User: The target is a bacterial SRP54-type GTP-binding domain-containing protein.

Target sequence: MVKYFLQNIKVVSDWSKGRYHVFVGITGQGKSSSLVKLASHLVIKEKKKIAIVSCDTYKVGASEQLKIFSQILNVPFACIKSASQWSALEQKLKHYDRVLVDLPGKSLKTPSEVDLLFRFIPPFASKSVHYVQSILSKDQEAFEVARRFQQIGFHDVIFTHLDEAHHFGLLYNFQKEFGVPLHSFGTGSKVPEDYEPATKERVVDLIFKLTERKSHGISATAF

Starting nanobody, numbered sequentially: QVQLVQSGGGLVQAGGSLRLSCAASVRLSSIIIMGWYRQAPGKQRELVADITRSGSKYYADSGKGRFTISRDNAKNTVYLQMNRLKPEDTAVYYCHAGIYGRYYSDAWGQGTQVTVSS

Predicted complex (target, then binder):
């Protein structure tokens, strides 16, 4: 059983690969928190020069919180309202190592929502599109929403809320359903501490409850 | 890999018209968005117009009212009709497509020179 999972689990080989990191997913899945955690890791541990871009189609508090975070991290922040702004913005950001893009948290139930999100994907090469998924969702609900996001063609998946979960089967079941590698895990509220790259060993530990940790990590509890 | 083959362009006097074509190596139903960017010497590449799979069209202010984007699904081709051309429209025009597939990818055409003489 364990050997079968290890052979069939896919994780990204370099979670910082690509100039653009584009975050997609519906509201409530931890999309903006995942962006913030990756941004913090890139700046603090990898010493990358980064910028944060919000694609604001509404006057929403999420864009303001990203701006505040960018000030704390001392990185540039931009908010765009139209896809036509990308070319000028790329010119201003050409010297930065990574650009993290927060797309609107639309459900993609209508063609107009799909058109909106797609127009905000930067047309520049070397990008990774991250689909953000809470581990707390039931498999059927998670699959229905993610199928709508397949229209955009996400490269990998970020799972969040691992600290609140008792069952981790979705880590495997989602990957088998959509054929995408696991990127990283959100494991709590602390930035950047409660965030880790996906590893095959970590997934096996969580699914099979091979490790319980009392200290500052998540508990690998009942699956 | 998706290939985008551009045609059209050339030299035209101010006030004239040109039609740019971009043929895709895959069916347009596999393409979520397609359109044109342009790049004048010494300037950055800028969006001119796009059309989504749903048929929604966008025009940048520089060409609004003068440019029309359209598509022919049978020929896997998207067109940019440019009317009342101005010397300021002189640029290399690049076709772009965002492709639906296993994961998102971009394709770019080779570029087509448009020169508008006064």
């Amino acid at each position: 059983m364990v050997k079968y999972f290890l052979q069939n689990i896919k994780v990204v080989s370099d979670w910082s690969k690509g100039r653009y990191h584009v975050f997609v997913g519906i509201t409530g899945q931890g999309k903006s928190s995942s962006l913030v955690k990756l941004a913090s890791h890139l700046v603090i541990k990898e010493k990358k020069k980064i910028a944060i871009v919000s694609c604001d189609t509404y006057k929403v508090g999420a864009s303001e919180q990203l701006k505040i975070f960018s000030q704390i991290l001392n990185v540039p922040f931009a908010c765009i309202k139209s896809a036509s702004q990308w070319s000028a913005l790329e010119q201003k950001l050409k010297h930065y190592d990574r650009v993290l893009v927060d797309l609107p948290g639309k459900s993609l139930k209508t063609p107009s929502e799909v058109d909106l999100l797609f127009r905000f994907i930067p047309p520049f090469a070397s990008k990774s599109v991250h689909y953000v998924q809470s581990i707390l969702s039931k498999d059927q609900e998670a699959f229905e929403v993610a199928r709508r996001f397949q229209q955009i063609g996400f490269h990998d998946v970020i799972f969040t809320h691992l600290d609140e979960a008792h069952h981790f089967g979705l880590l495997y079941n989602f990957q088998k359903e959509f054929g995408v590698p696991l990127h990283s895990f959100g494991t709590g509220s602390k930035v950047p501490e409660d965030y880790e790259p996906a590893t095959k060993e970590r997934v096996v530990d969580l699914i099979f409850k091979l490790t319980e940790r009392k200290s500052h990590g998540i508990s690998a509890t009942a699956f | 890999q998706v290939q985008l083959v551009q045609s059209g362009g050339g030299l035209v006097q101010a006030g004239g018209s040109l039609r740019l074509s971009c043929a895709a190596s895959v069916r347009l139903s596999s393409i979520i968005i397609m359109g044109w960017y342009r790049q004048a010497p010494g300037k950055q590449r800028e969006l001119v117009a796009d059309i989504t799979r749903s048929g929604s069209k966008y025009y940048a202010d520089s060409g609004k009212g003068r440019f029309t984007i359209s598509r022919d699904n049978a020929k896997n081709t998207v067109y940019l009709q440019m009317n009342r051309l101005k010397p300021e429209d002189t640029a290399v025009y690049y076709c772009h497509a965002g492709i639906y597939g296993r994961y998102y990818s971009d394709a770019w055409g080779q570029g087509t020179q448009v020169t508008v003489s006064s």

All structures and binding outcomes here are computational predictions, and none has been measured.

Does the H96F variant bind more tightly or more loosely than the starting design?

Advisor: More loosely, by prediction. H96, in the binder's CDR3, rests against the target's P123, whereas F96 finds no steady partner. The binder's Y104 and W108 also lose hydrogen bonds to the target backbone at G153 and P123, so the larger, nonpolar ring may unsettle its surroundings. The starting design remains the baseline.

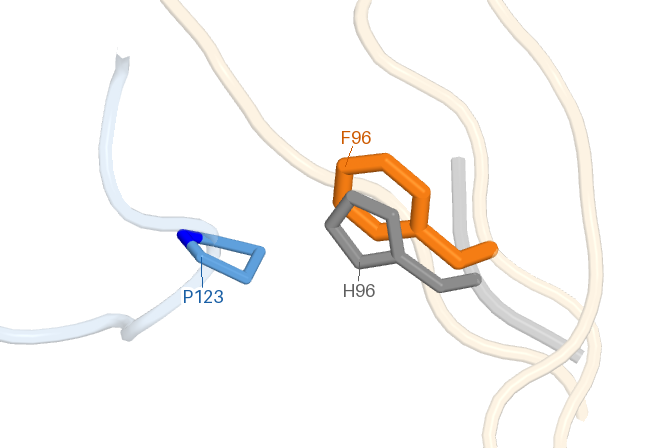
H96F near the target's P123, with the old side chain gray, the new one orange and target residues blue. The close-ups each come from a single predicted structure, whose polar contacts are dashed; the text goes by what most predictions agree on, which may be fewer bonds.

User: Is binding impaired by Y58D/Y100G?

Advisor: No, it is predicted to improve. Position 58 in CDR2 only grazes the target either way. In CDR3, Y100 lies against the target's Q150 and Q151. Glycine gives up that packing, but neighbouring G101 gains a backbone hydrogen bond with Q150, and the binder's Y104 reaches the target's V129. Removing the ring may let the loop settle closer, although Y104 and W108 lose their bonds to G153 and P123. This variant alone cannot separate the replacements, and both enter the baseline.

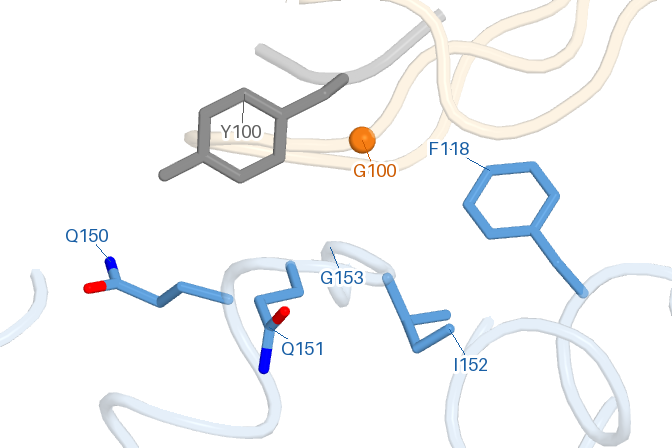
Y100G beside the target's F118 and Q150 to G153.

User: Does K57R/D58N make this a better binder?

Advisor: No, the prediction is about the same. Both CDR2 positions only brush the target's R119, before and after, and position 58 loses a faint contact with its S82. Such peripheral side chains probably contribute little. The baseline stays.

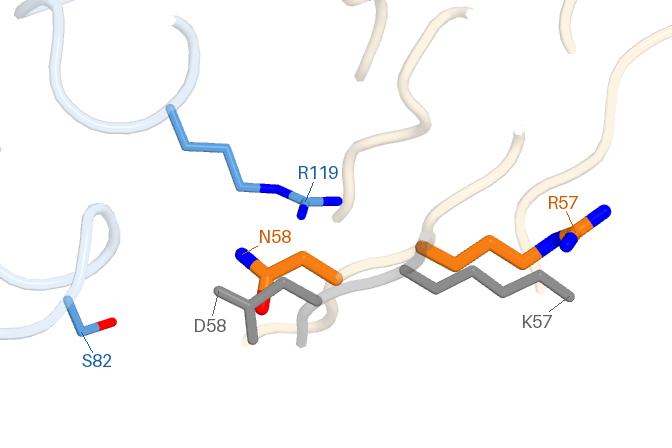
K57R/D58N with the target's S82 and R119.

User: How does D58Y affect recognition of the target?

Advisor: Predicted recognition is essentially unchanged. The restored tyrosine leans on the target's S84 and hydrogen-bonds to it, without evident benefit. Since undoing Y58D costs nothing apparent, the earlier gain probably comes from Y100G. The baseline keeps D58.

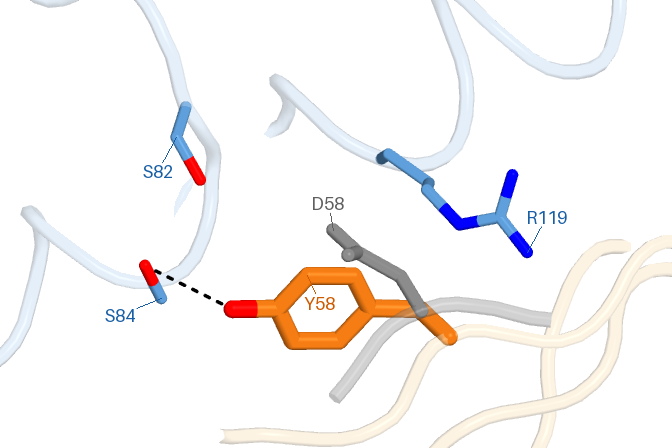
D58Y with the target's S82, S84 and R119.

User: Is T52N/D106L tighter or looser than the baseline?

Advisor: Far looser, in the model. In CDR2, N52 still touches the target's D115 but lacks threonine's hydrogen bond to it, and the binder's S54 loses its bond there too. In CDR3, L106 trades aspartate's salt bridge with the target's K127 for packing on P123, while H96 loses that proline. New contacts, including a salt bridge from the binder's R53 to D115, do not compensate. The lost polar pairings are a plausible cause, but either replacement could be responsible. Neither is kept.

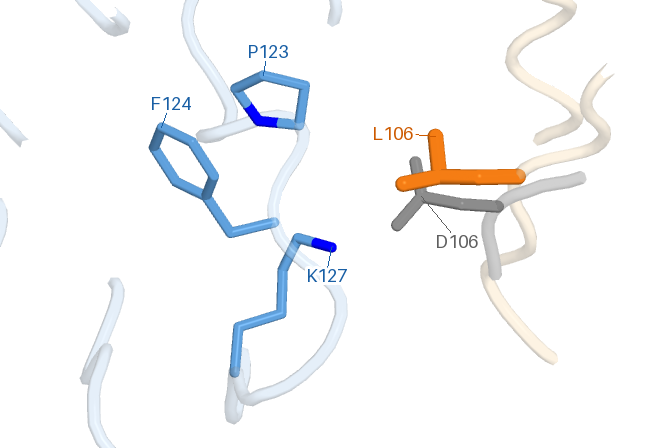
D106L with the target's P123, F124 and K127.

User: Does D50K impair binding?

Advisor: Yes, predicted binding is impaired. D50 in CDR2 forms a salt bridge with the target's R119. Lysine puts a positive charge beside that arginine and hydrogen-bonds to its backbone instead. The binder's D58 picks up a salt bridge with R119, but S56 loses its hydrogen bonds to it. This suggests the arginine is best held by an acid at position 50, so D50 stays.

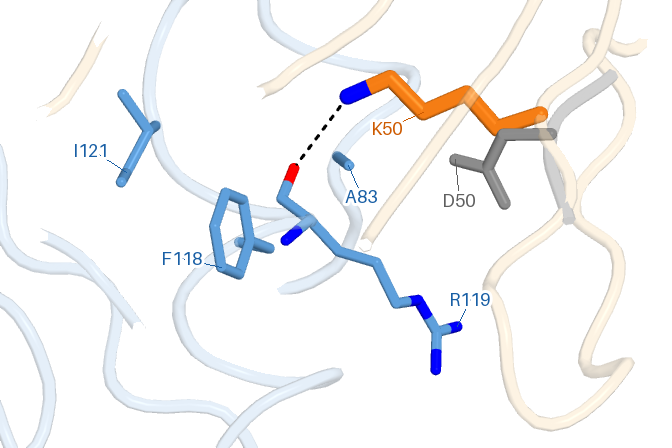
D50K with the target's A83, F118, R119 and I121.

User: Is the binder better with S56D/G98Y?

Advisor: It is predicted to be no different. In CDR2, D56 turns serine's side-chain hydrogen bond with the target's R119 into a salt bridge and touches L116. In CDR3, G98 hardly reaches the target's F118, while Y98 packs against it and bonds to the backbone of I121. However, the binder's T52 and S54 lose their hydrogen bonds to the target's D115, which pairs with R53 instead. Gains and losses may cancel, and the baseline is unchanged.

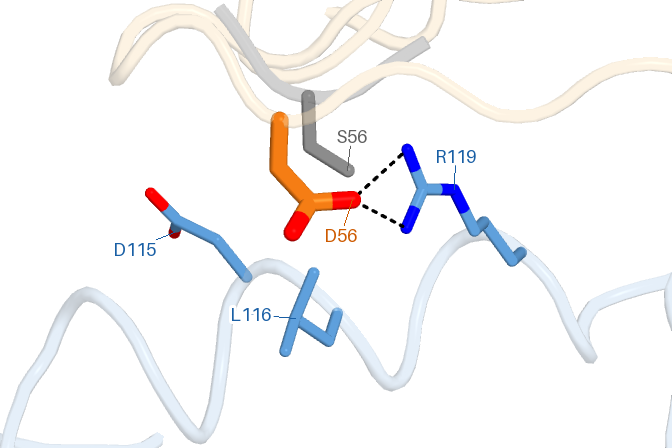
S56D with the target's D115, L116 and R119.

User: What does I33L do to recognition?

Advisor: Recognition is predicted to improve. In the baseline, I33 in CDR1 packs only against the target's R119. Leucine also reaches F118, and the binder's D50 now presses against R119 as well. Leucine is just as large and similarly hydrophobic but branches farther from the backbone, a shape that seems to fit this helix better. L33 joins the baseline.

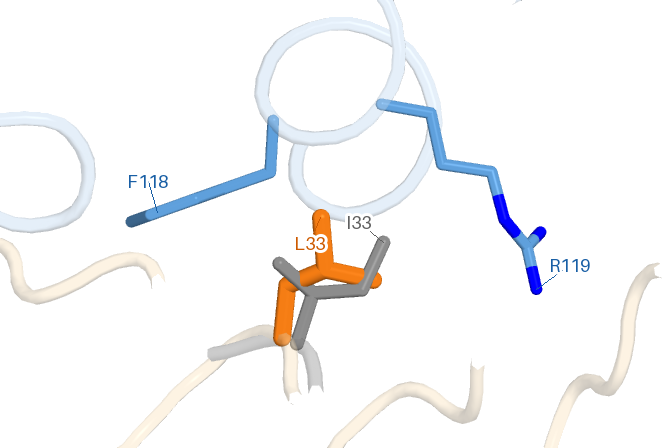
I33L with the target's F118 and R119.

User: Does G100L tighten or loosen binding?

Advisor: It loosens predicted binding greatly. Where glycine only skims the target, leucine sits against Q151. The binder's G101 loses its backbone bond with Q150, L33 loses F118, and R102 comes near the target's like-charged K10. Y104 regains its bond with the target's G153, but that is not enough. With tyrosine also apparently inferior here, the loop probably needs glycine's small size or flexibility. G100 stays.

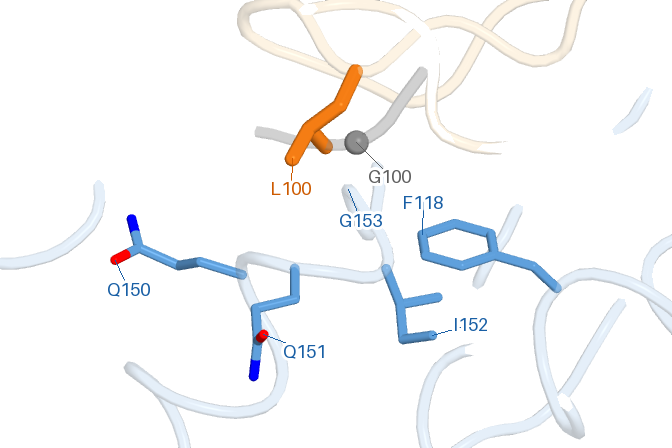
G100L beside the target's F118 and Q150 to G153.

User: Is binding harmed by I32H/Y103G?

Advisor: No, the model has it enhanced. In CDR1, H32 preserves isoleucine's packing on the target's F118, and its polar ring adds a hydrogen bond to the backbone of Q151. In CDR3, G103 gives up tyrosine's packing on the target's H155, yet the binder's G101 and Y104 gain backbone-to-backbone bonds with Q151 and G153. The loop may lie more snugly along the target, though neither replacement can be credited alone. Both enter the baseline.

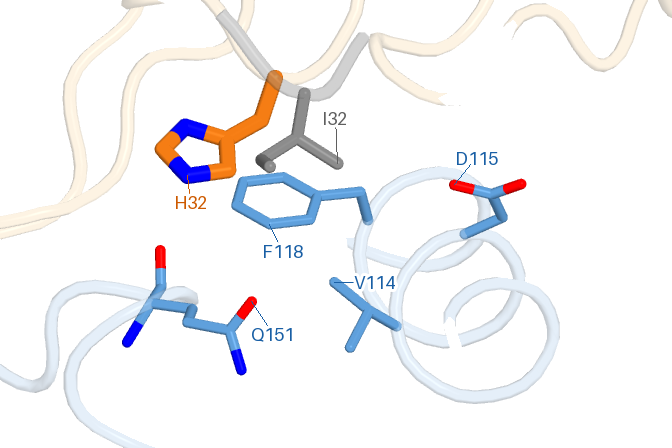
I32H with the target's V114, D115, F118 and Q151.

User: Does H32L/Y104I make a better binder?

Advisor: No, a worse one by prediction. L32 still contacts the target's F118, but its side chain cannot hydrogen-bond to Q151. Y104 lies against the target's F118, I121 and K127, with backbone bonds to G153 and H155. I104 keeps F118 and packs on V129, I152, G153 and H155, but loses those bonds. The binder's T52 also loses its bond to D115. Hydrophobic contact seems a poor substitute for this polar network, though the blame cannot be divided. The baseline stands.

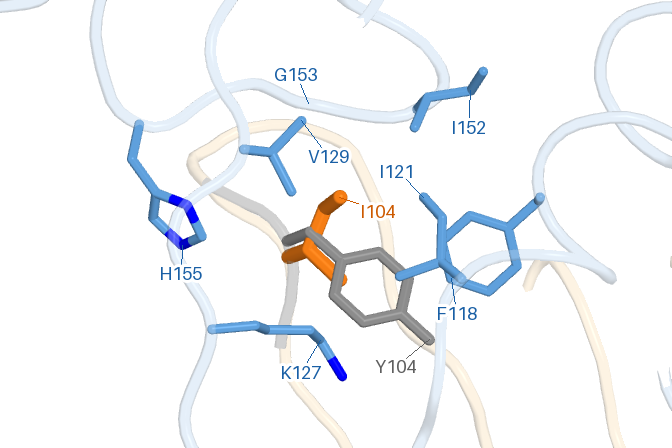
Y104I with the target's F118, I121, K127, V129, I152, G153 and H155.

User: How is recognition affected by G101L/Y104E?

Advisor: Predicted recognition suffers badly. G101's backbone bonds with the target's Q150 and Q151 vanish, as do Y104's contacts, and neither new residue holds the target steadily. The binder shifts position, its H96 and W108 leaving P123 and its Q44 losing a hydrogen bond to Q91. Bulk in a close-fitting loop, a charge in place of an aromatic ring, or both could explain this. Neither replacement is kept.

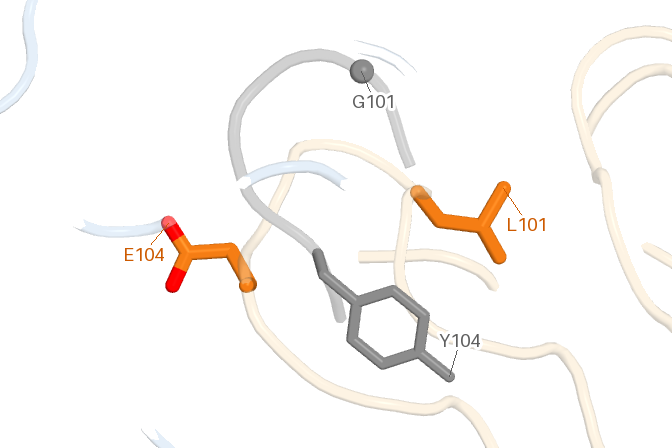
G101L/Y104E, with the old binder laid onto the new pose and no target residue close enough to draw.

User: Does G98T/I99Y bind more or less tightly than the baseline?

Advisor: Less tightly, as modelled. In CDR3, T98 makes firmer contact with the target's F118 than glycine does, while position 99 stays marginal as tyrosine. The binder's Y104 gains V129, but G101 loses its bond with Q151 and W108 comes off P123. The added bulk may displace the loop, though which replacement matters is unclear. The baseline is retained.

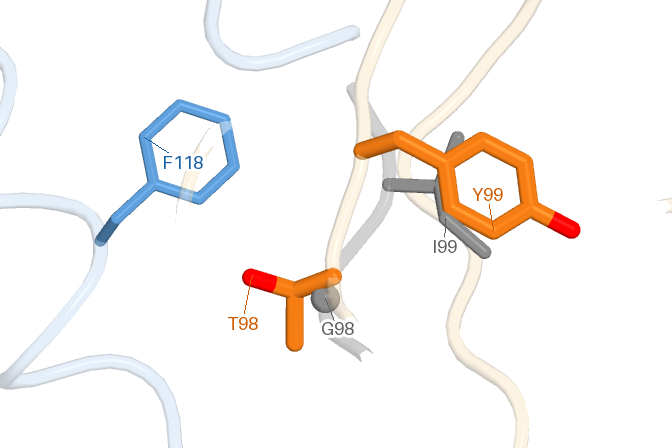
G98T/I99Y with the target's F118.

User: Does S56Q/H96V impair binding?

Advisor: Yes, severely, in the prediction. Q56 keeps its backbone bond with the target's R119 but loses the side-chain bond that serine makes. V96 fails to hold the target's P123, and the binder's G101 loses its bond with Q151. Phenylalanine at 96 also loses P123, which suggests histidine suits that spot, but S56Q may share the blame. Neither is kept.

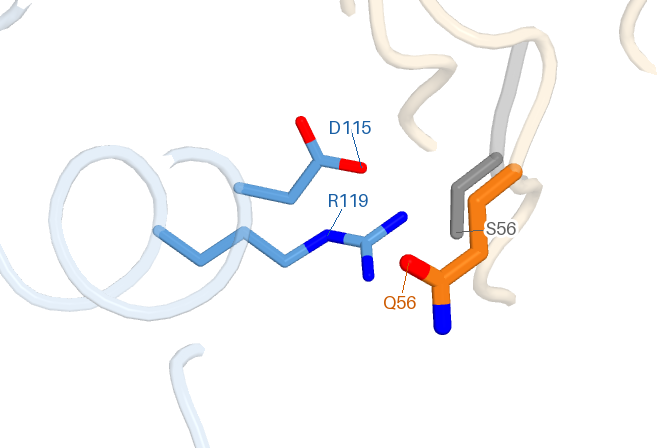
S56Q with the target's D115 and R119.

User: Which design is best overall, and what does this target want?

Advisor: The best carries I32H/I33L/Y58D/Y100G/Y103G. It is predicted to bind far better than the start, with a confidently modelled interface.

Its sequence: QVQLVQSGGGLVQAGGSLRLSCAASVRLSSIHLMGWYRQAPGKQRELVADITRSGSKDYADSGKGRFTISRDNAKNTVYLQMNRLKPEDTAVYYCHAGIGGRGYSDAWGQGTQVTVSS

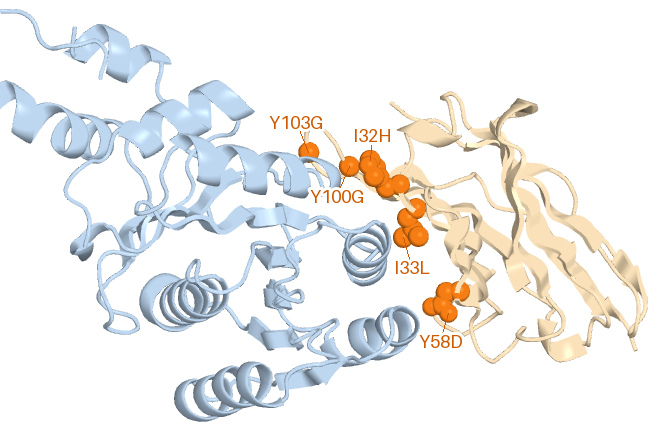
The whole final complex, with the target pale blue, the binder pale orange and side chains that differ from the start as orange spheres.

At the target's helix bearing D115, F118 and R119, the predictions favor leucine at binder position 33 for packing, an acid at 50 for the arginine, and small hydroxyl side chains at 52, 54 and 56, although aspartate at 56 is tolerated alongside G98Y. Histidine at 32 links F118 to the backbone of Q151.

Along the target's Q150 to H155, they favor a CDR3 that bonds through its backbone, with glycine at 100 and, less certainly, at 101 and 103. The binder's Y104 supplies aromatic packing, D106 pairs with the target's K127, and H96 joins framework Y37 and W108 around P123. Binder positions 57 and 58 appear forgiving.

The predictions argue against a positive charge at 50, bulk at 100, nonpolar replacements for H96, and trading hydrogen bonds or salt bridges for hydrophobic contact alone.